Engineer: The surface this binder covers is a mostly helical patch on a bacterial DRTGG domain-containing protein, with hydrophobic side chains beside charged ones.

The target: MNLKKVKEILKAEVLCLEEKLEKEILYVGATDLMSDALCLLEANSLLLTGLATLQVIRTAEILDLAGVVFVRGKIPSQDVIEVAKKSGIPLLTTKYPMYEACGKLYIAGFQGKKVDFDI

The starting minibinder, 88 residues long: GLEDLIEEAAGKFGKYGDEARSTLRQIARDSGEDAARVVARKLIELVDDPNISAFDFLYRIHDELKNHGHDVPSRDESQLFKVIRKHQ

The predicted pose of the binder on its target:
Amino acid sequence: MNLKKVKEILKAEVLCLEEKLEKEILYVGATDLMSDALCLLEANSLLLTGLATLQVIRTAEILDLAGVVFVRGKIPSQDVIEVAKKSGIPLLTTKYPMYEACGKLYIAGFQGKKVDFDI
Amino acid sequence: GLEDLIEEAAGKFGKYGDEARSTLRQIARDSGEDAARVVARKLIELVDDPNISAFDFLYRIHDELKNHGHDVPSRDESQLFKVIRKHQ
């Protein structure tokens, strides 16, 4: 499962690094809080978010994310896109809102990281 | 030595000092003792700076690691962020 499949399912526009769409995605996570992303996501995950600021790109770089999809048609500023290009982080945008985007990817077989509920 | 740096850095984290020690020792195991020294020194330098957020703190440590050629696993950096954020 890769970003090319995500682009197709979410009818997404690629904002940068279209040549990296074959990168494999292990898990999908969705949050507007980067503190949650830093604590809960891992390398090679895809992030769905409605937050389109530079902080998202910095978080993706630290976590070594496979990419970021902005929901609700959000498009970050050009300088944020340029930072993502330099950091090697593909960016996409979809018109779908968060819940619908998550649902479409889940139905297609993308999974979130399994959580141990026996805490 | 590394242990002296770890104890100095942990001492600045008050009740979260044990978490700081554990994180620094994990970085030493995963990425080497030099990486852990880089992180410990940066923690000592920045922990009391009231003008930087936990995000900026982590980003500066991340950049310093890259500048010294270290590739620290994202899990270790996210645990480091948790320690920094709890302290602030």
């Amino acid at each position: 499962m890769n970003l090319k499949k995500v682009k197709e399912i979410l009818k997404a526009e690629v904002l940068c690094l279209e040549e990296k769409l074959e990168k494999e995605i292990l898990y999908v996570g969705a949050t507007d809080l980067m503190s949650d992303a830093l604590c809960l996501l891992e390398a090679n995950s895809l992030l769905l978010t409605g937050l389109a600021t530079l902080q998202v790109i910095r978080t993706a770089e630290i976590l070594d994310l496979a990419g970021v999809v902005f929901v609700r048609g959000k498009i970050p500023s050009q300088d944020v896109i340029e930072v993502a290009k330099k950091s090697g982080i593909p960016l996409l945008t979809t018109k779908y809102p968060m819940y619908e985007a998550c649902g479409k990817l889940y139905i297609a077989g993308f999974q979130g990281k399994k959580v141990d509920f026996d805490i | 030595g590394l242990e002296d740096l770890i104890e100095e850095a942990a001492g600045k984290f008050g009740k979260y000092g044990d978490e700081a020690r554990s994180t620094l020792r994990q970085i030493a195991r995963d990425s080497g003792e030099d990486a852990a020294r880089v992180v410990a020194r940066k923690l000592i330098e920045l922990v009391d700076d009231p003008n930087i957020s936990a995000f900026d703190f982590l980003y500066r440590i991340h950049d310093e690691l890259k500048n010294h050629g270290h590739d620290v696993p994202s899990r270790d950096e996210s645990q480091l962020f948790k320690v920094i954020r709890k302290h602030q």

How do they meet?

Analyst: Binder helices 4 and 5 lie against target L38, C39, I62 and L63, and also reach the polar S35, Q55, R58 and E61. Every structure and binding outcome here is computed, and none is measured.

Engineer: The first trial is D71K, at a binder loop residue with no steady target contact. Does it leave binding intact?

Analyst: Yes, and it is predicted to improve it. K71 forms a salt bridge with target D64, and binder D63 gains one with target R58. A positive charge probably suits this acidic neighbor better. D71K joins the parent sequence, the best design so far, on which each trial builds.

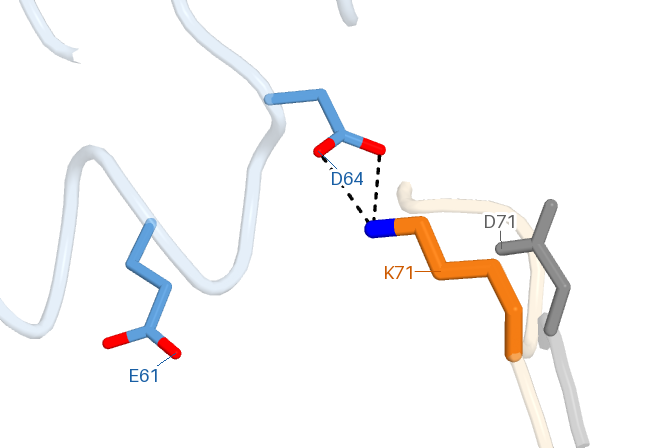
D71K near target E61 and D64, with the old side chain gray, the new one orange and target residues blue. The close-ups each come from a single predicted structure, whose polar contacts are dashed; the description keeps to bonds found in a majority of the models.

Engineer: Binder L58, in helix 4, rests against target L38 and I62. Briefly, L58Y and binding?

Analyst: Severely impaired, by prediction. No reliable bound arrangement emerges, perhaps because tyrosine is too bulky and polar for that hydrophobic spot.

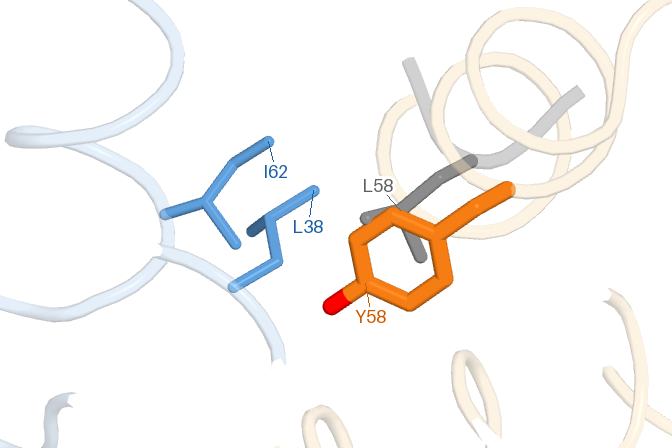
L58Y with target L38 and I62.

Engineer: Binder K82, in helix 5, touches target C39. Should I worry that K82D might wreck binding?

Analyst: Yes, binding is predicted to worsen. Aspartate only grazes C39, probably lacking lysine's reach.

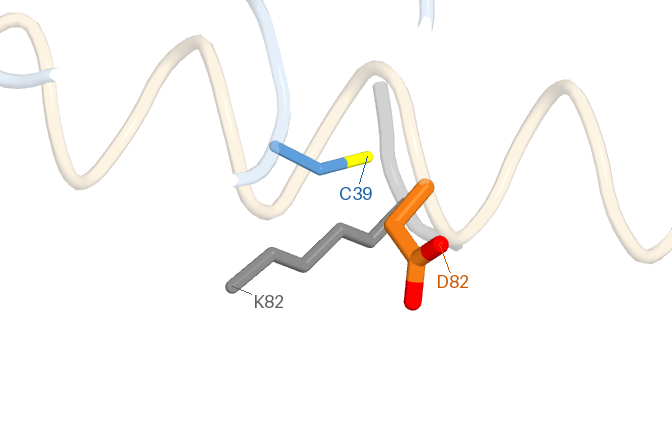
K82D beside target C39.

Engineer: Binder S78, also in helix 5, hydrogen-bonds to the backbone of target L38. What happens to binding with S78I?

Analyst: It is expected to fall sharply. Isoleucine touches target L38 and L63 but cannot make that bond, and binder F81 and K82 lose contact with target C39. The added bulk may wedge the surfaces apart.

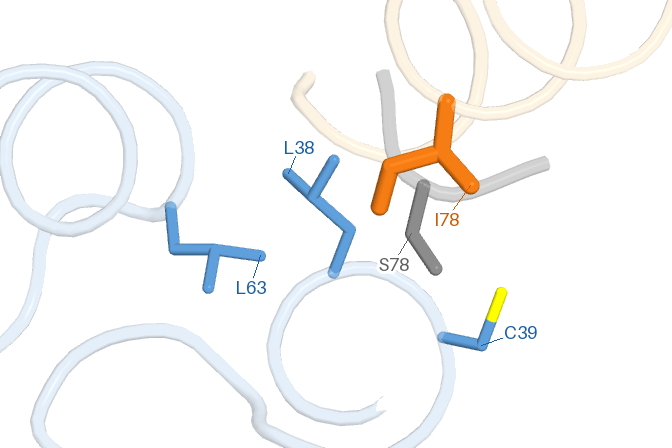
S78I with target L38, C39 and L63.

Engineer: Evaluate the effect on affinity of S78F, which replaces the same hydrogen-bonding serine.

Analyst: Predicted affinity decreases greatly, and the binder's placement becomes uncertain. The ring probably has no room so near the target backbone.

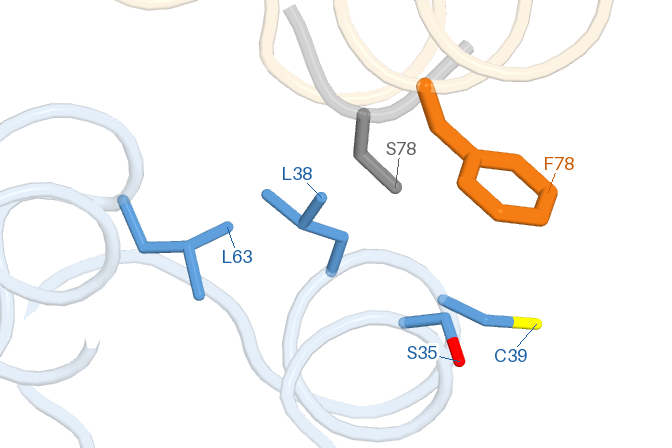
S78F with target S35, L38, C39 and L63.

Engineer: Binder H62, in helix 4, leans on target I62. Does H62N leave binding intact?

Analyst: Yes, essentially untouched in the prediction. Asparagine still meets target I62, and binder K71 gains a hydrogen bond to that residue's backbone. The ring seems dispensable, though the parent sequence keeps it.

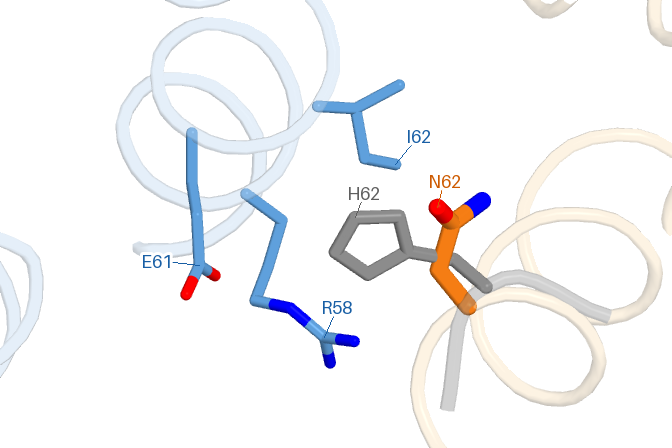
H62N near target R58, E61 and I62.

Engineer: And briefly, H62D, at that same contact with target I62?

Analyst: No predicted effect, so it isn't kept. Aspartate retains the contact and forms a salt bridge with target R58, while binder Y59 and K71 gain hydrogen bonds. Repulsion from nearby target E61 may cancel those gains.

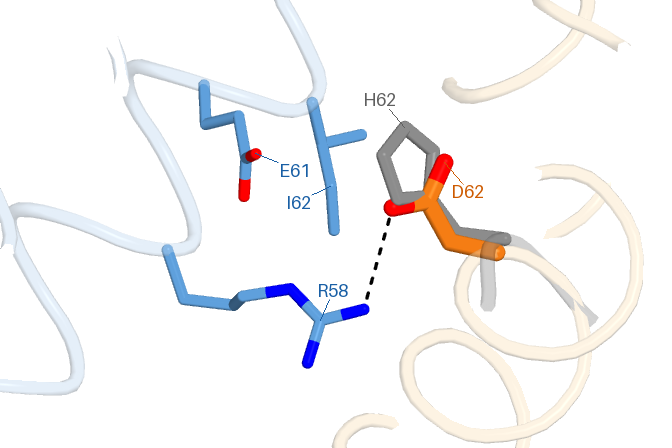
H62D near target R58, E61 and I62.

Engineer: Binder F81, in helix 5, covers target S35, L38 and C39. I'm worried F81I might ruin binding. Should I be?

Analyst: Yes, predicted binding is far worse, with no dependable complex. A smaller, branched side chain probably cannot span what the flat ring does.

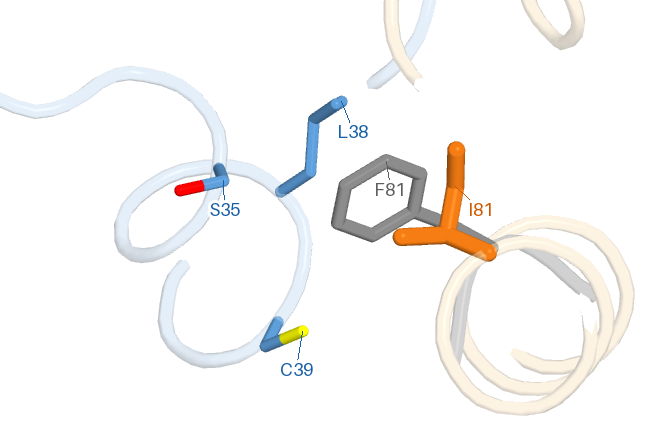
F81I with target S35, L38 and C39.

Engineer: Back to binder K82, against target C39. What happens in the K82L variant?

Analyst: Modelled binding goes down. Leucine still touches C39, so the contacts don't explain it; lysine's length or charge may matter.

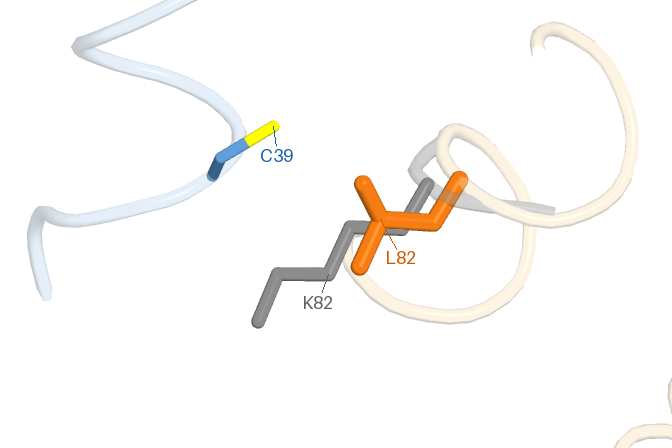
K82L beside target C39.

Engineer: Evaluate L58M, at the binder leucine that meets target L38 and I62.

Analyst: Computed affinity decreases. Methionine loses L38 and only brushes I62, although binder S78 gains a hydrogen bond to the backbone of target C39. Leucine's compact branching seems the better fit.

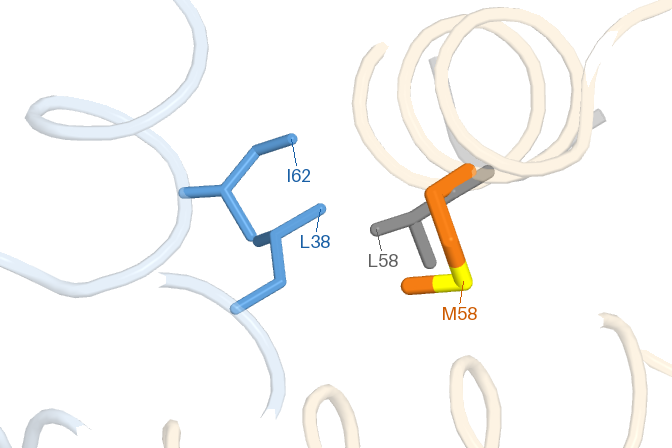
L58M with target L38 and I62.

Engineer: F81P replaces the binder ring lying over target S35, L38 and C39. Is binding left intact?

Analyst: No, it is predicted to suffer badly, with no trustworthy placement. Proline removes the aromatic surface and probably disturbs helix 5 too.

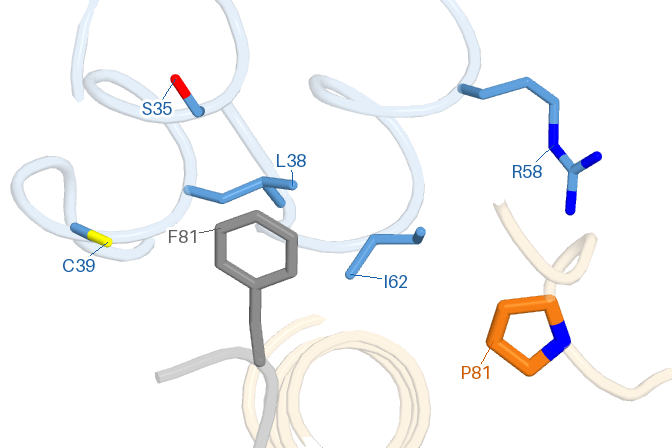
The F81P variant laid onto the parent sequence's pose, with target S35, L38, C39, R58 and I62.

Engineer: Binder S74, in helix 5, touches target L63 and hydrogen-bonds to the backbone of target A43. Briefly, S74F and binding?

Analyst: Predicted to impair it greatly. The bound geometry is uncertain; phenylalanine lacks the hydroxyl and may crowd the target's loop.

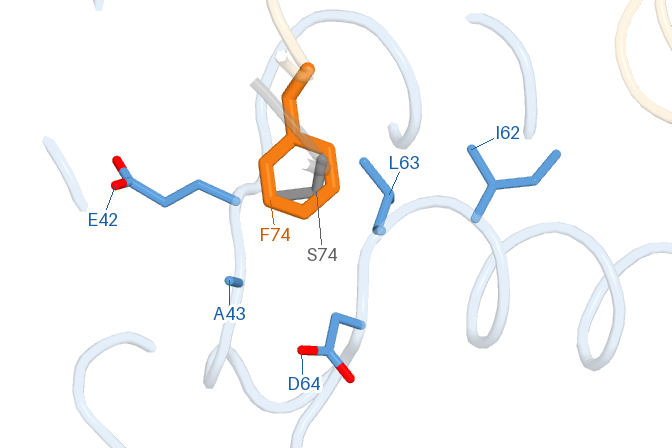
S74F with target E42, A43, I62, L63 and D64.

Engineer: F81H puts a different ring where phenylalanine meets target S35, L38 and C39. Should I worry?

Analyst: Yes, binding is expected to worsen greatly, and no convincing complex forms. Histidine is probably too small and polar for this patch.

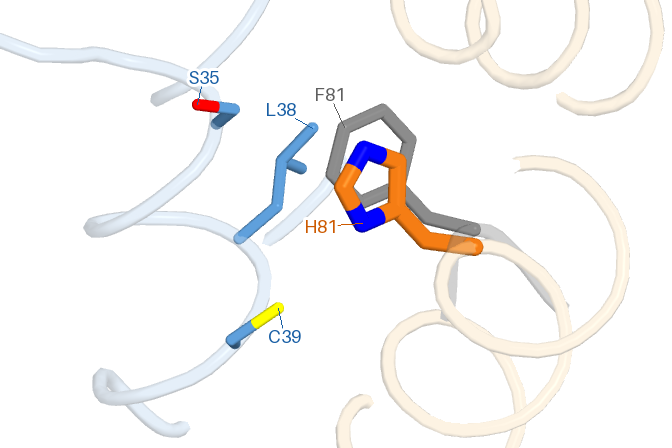
F81H with target S35, L38 and C39.

Engineer: In the parent sequence, F55 in helix 4 touches target M34, S35 and L38. What happens with F55E?

Analyst: Predicted binding goes up. Glutamate keeps only the S35 contact, while binder Y59 gains a hydrogen bond to target T59. Glutamate's own contacts don't explain the gain; losing the ring may let helix 4 settle better. The parent sequence now carries D71K and F55E.

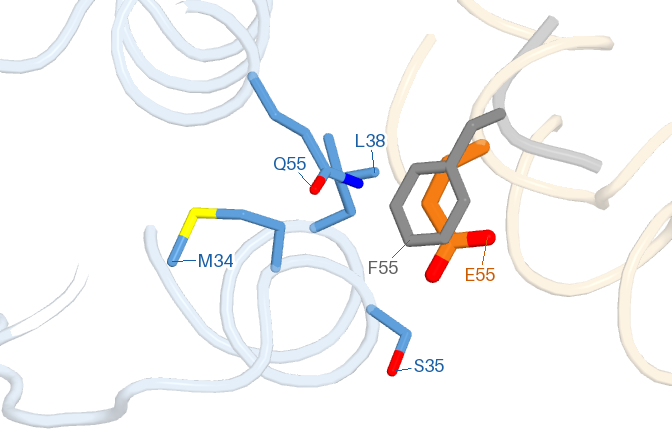
F55E with target M34, S35, L38 and Q55.

Engineer: Binder Y59 now lies against target Q55, R58 and I62, with hydrogen bonds to Q55, R58 and T59. Evaluate Y59D.

Analyst: Predicted affinity drops steeply, leaving no reliable binding mode. Aspartate is probably too short to replace both the ring's packing and the hydroxyl's reach.

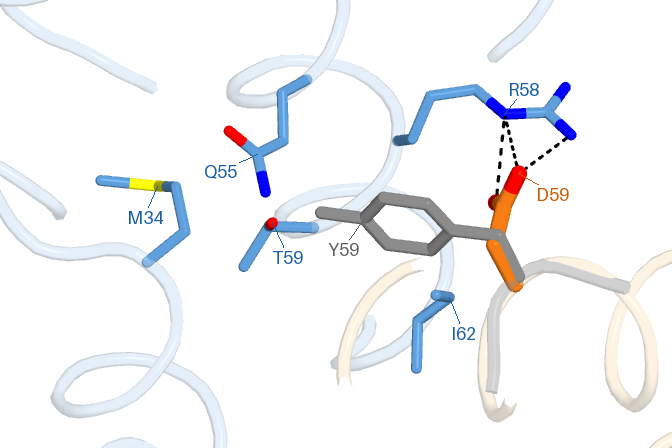
Y59D with target M34, Q55, R58, T59 and I62.

Engineer: Does K82R, at the binder lysine touching target C39, leave binding intact?

Analyst: Yes, essentially unchanged as modelled. Arginine keeps the contact and hydrogen-bonds to the C39 backbone. Unlike aspartate and leucine, it is long and positive, which may be what counts. The parent sequence retains lysine.

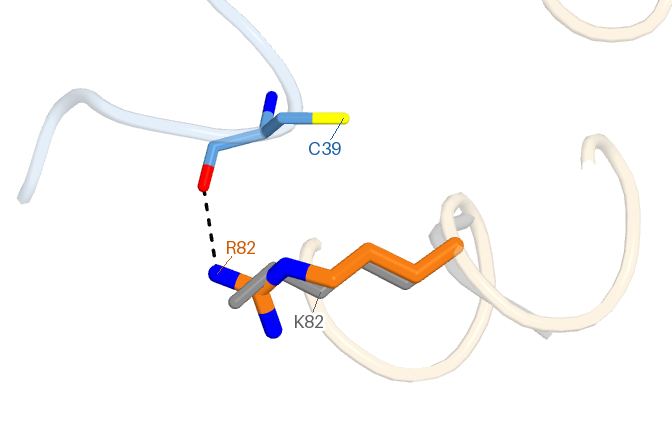
K82R beside target C39.

Engineer: S78E replaces the binder serine bonded to the backbone of target L38. In brief, the effect?

Analyst: A large predicted loss. Glutamate touches target L63 instead, and binder S74 loses a hydrogen bond to that residue's backbone, though binder R85 gains contacts with target S35. Like isoleucine and phenylalanine, it seems too large here.

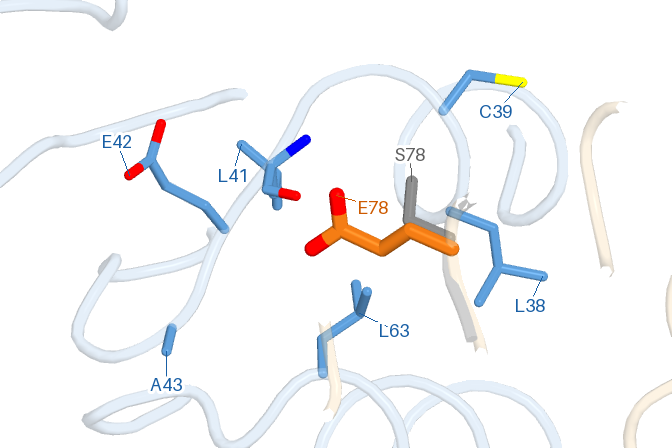
S78E with target L38, C39, L41, E42, A43 and L63.

Engineer: Binder E77, in helix 5, sits against target I62. Should I worry that E77M might wreck binding?

Analyst: No, it is predicted to enhance it greatly. Methionine also rests on I62, and binder H62 gains contact with target E61. A nonpolar side chain probably suits isoleucine better than a carboxylate, which is costly to shield from water. This mutation is kept.

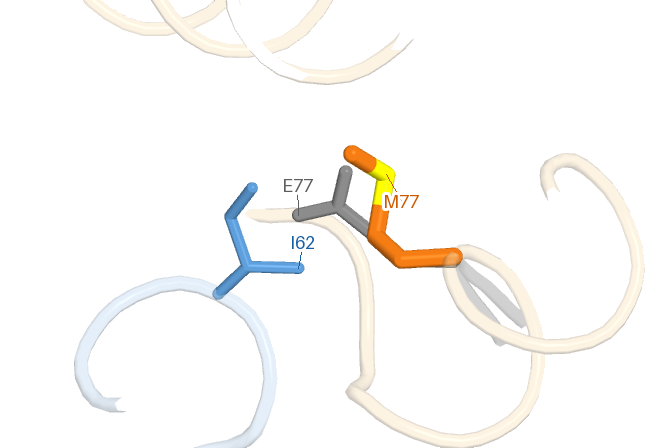
E77M beside target I62.

Engineer: Which design ranks best overall?

Analyst: The one combining F55E, D71K and E77M. It is predicted to bind far better than the start, with a confidently modelled interface.

Its sequence: GLEDLIEEAAGKFGKYGDEARSTLRQIARDSGEDAARVVARKLIELVDDPNISAEDFLYRIHDELKNHGHKVPSRDMSQLFKVIRKHQ

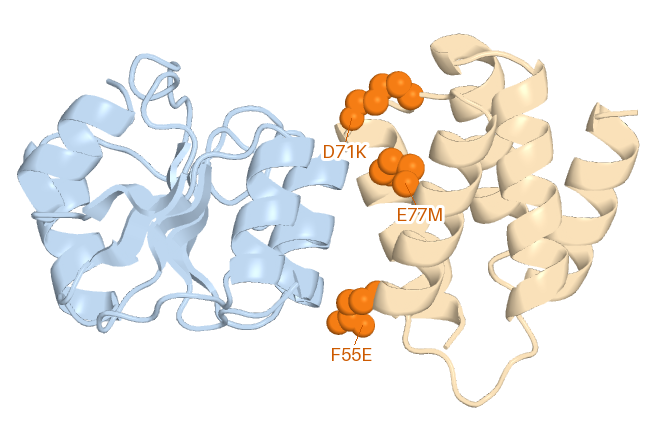
The final complex, target pale blue and binder pale orange, with the F55E, D71K and E77M side chains as orange spheres.

Engineer: What does this target want from a binder?

Analyst: The predictions favor closely fitted, largely nonpolar cover over target L38, C39 and I62. On the binder, that means leucine at 58, phenylalanine at 81, methionine rather than glutamate at 77, and a tyrosine at 59 that both packs and hydrogen-bonds. They also favor small serines at 74 and 78, bonding to the target backbone.

Around that core, they favor complementary charge: binder K71 with target D64, alongside the untested pairings of binder D63 with target R58 and binder K66 with target E61. Binder position 82 prefers a long, positive side chain, 55 does better with glutamate than phenylalanine, and 62 tolerates asparagine or aspartate.

They argue against enlarging either serine, reshaping L58, shortening K82, or replacing the rings of Y59 and F81 with smaller side chains.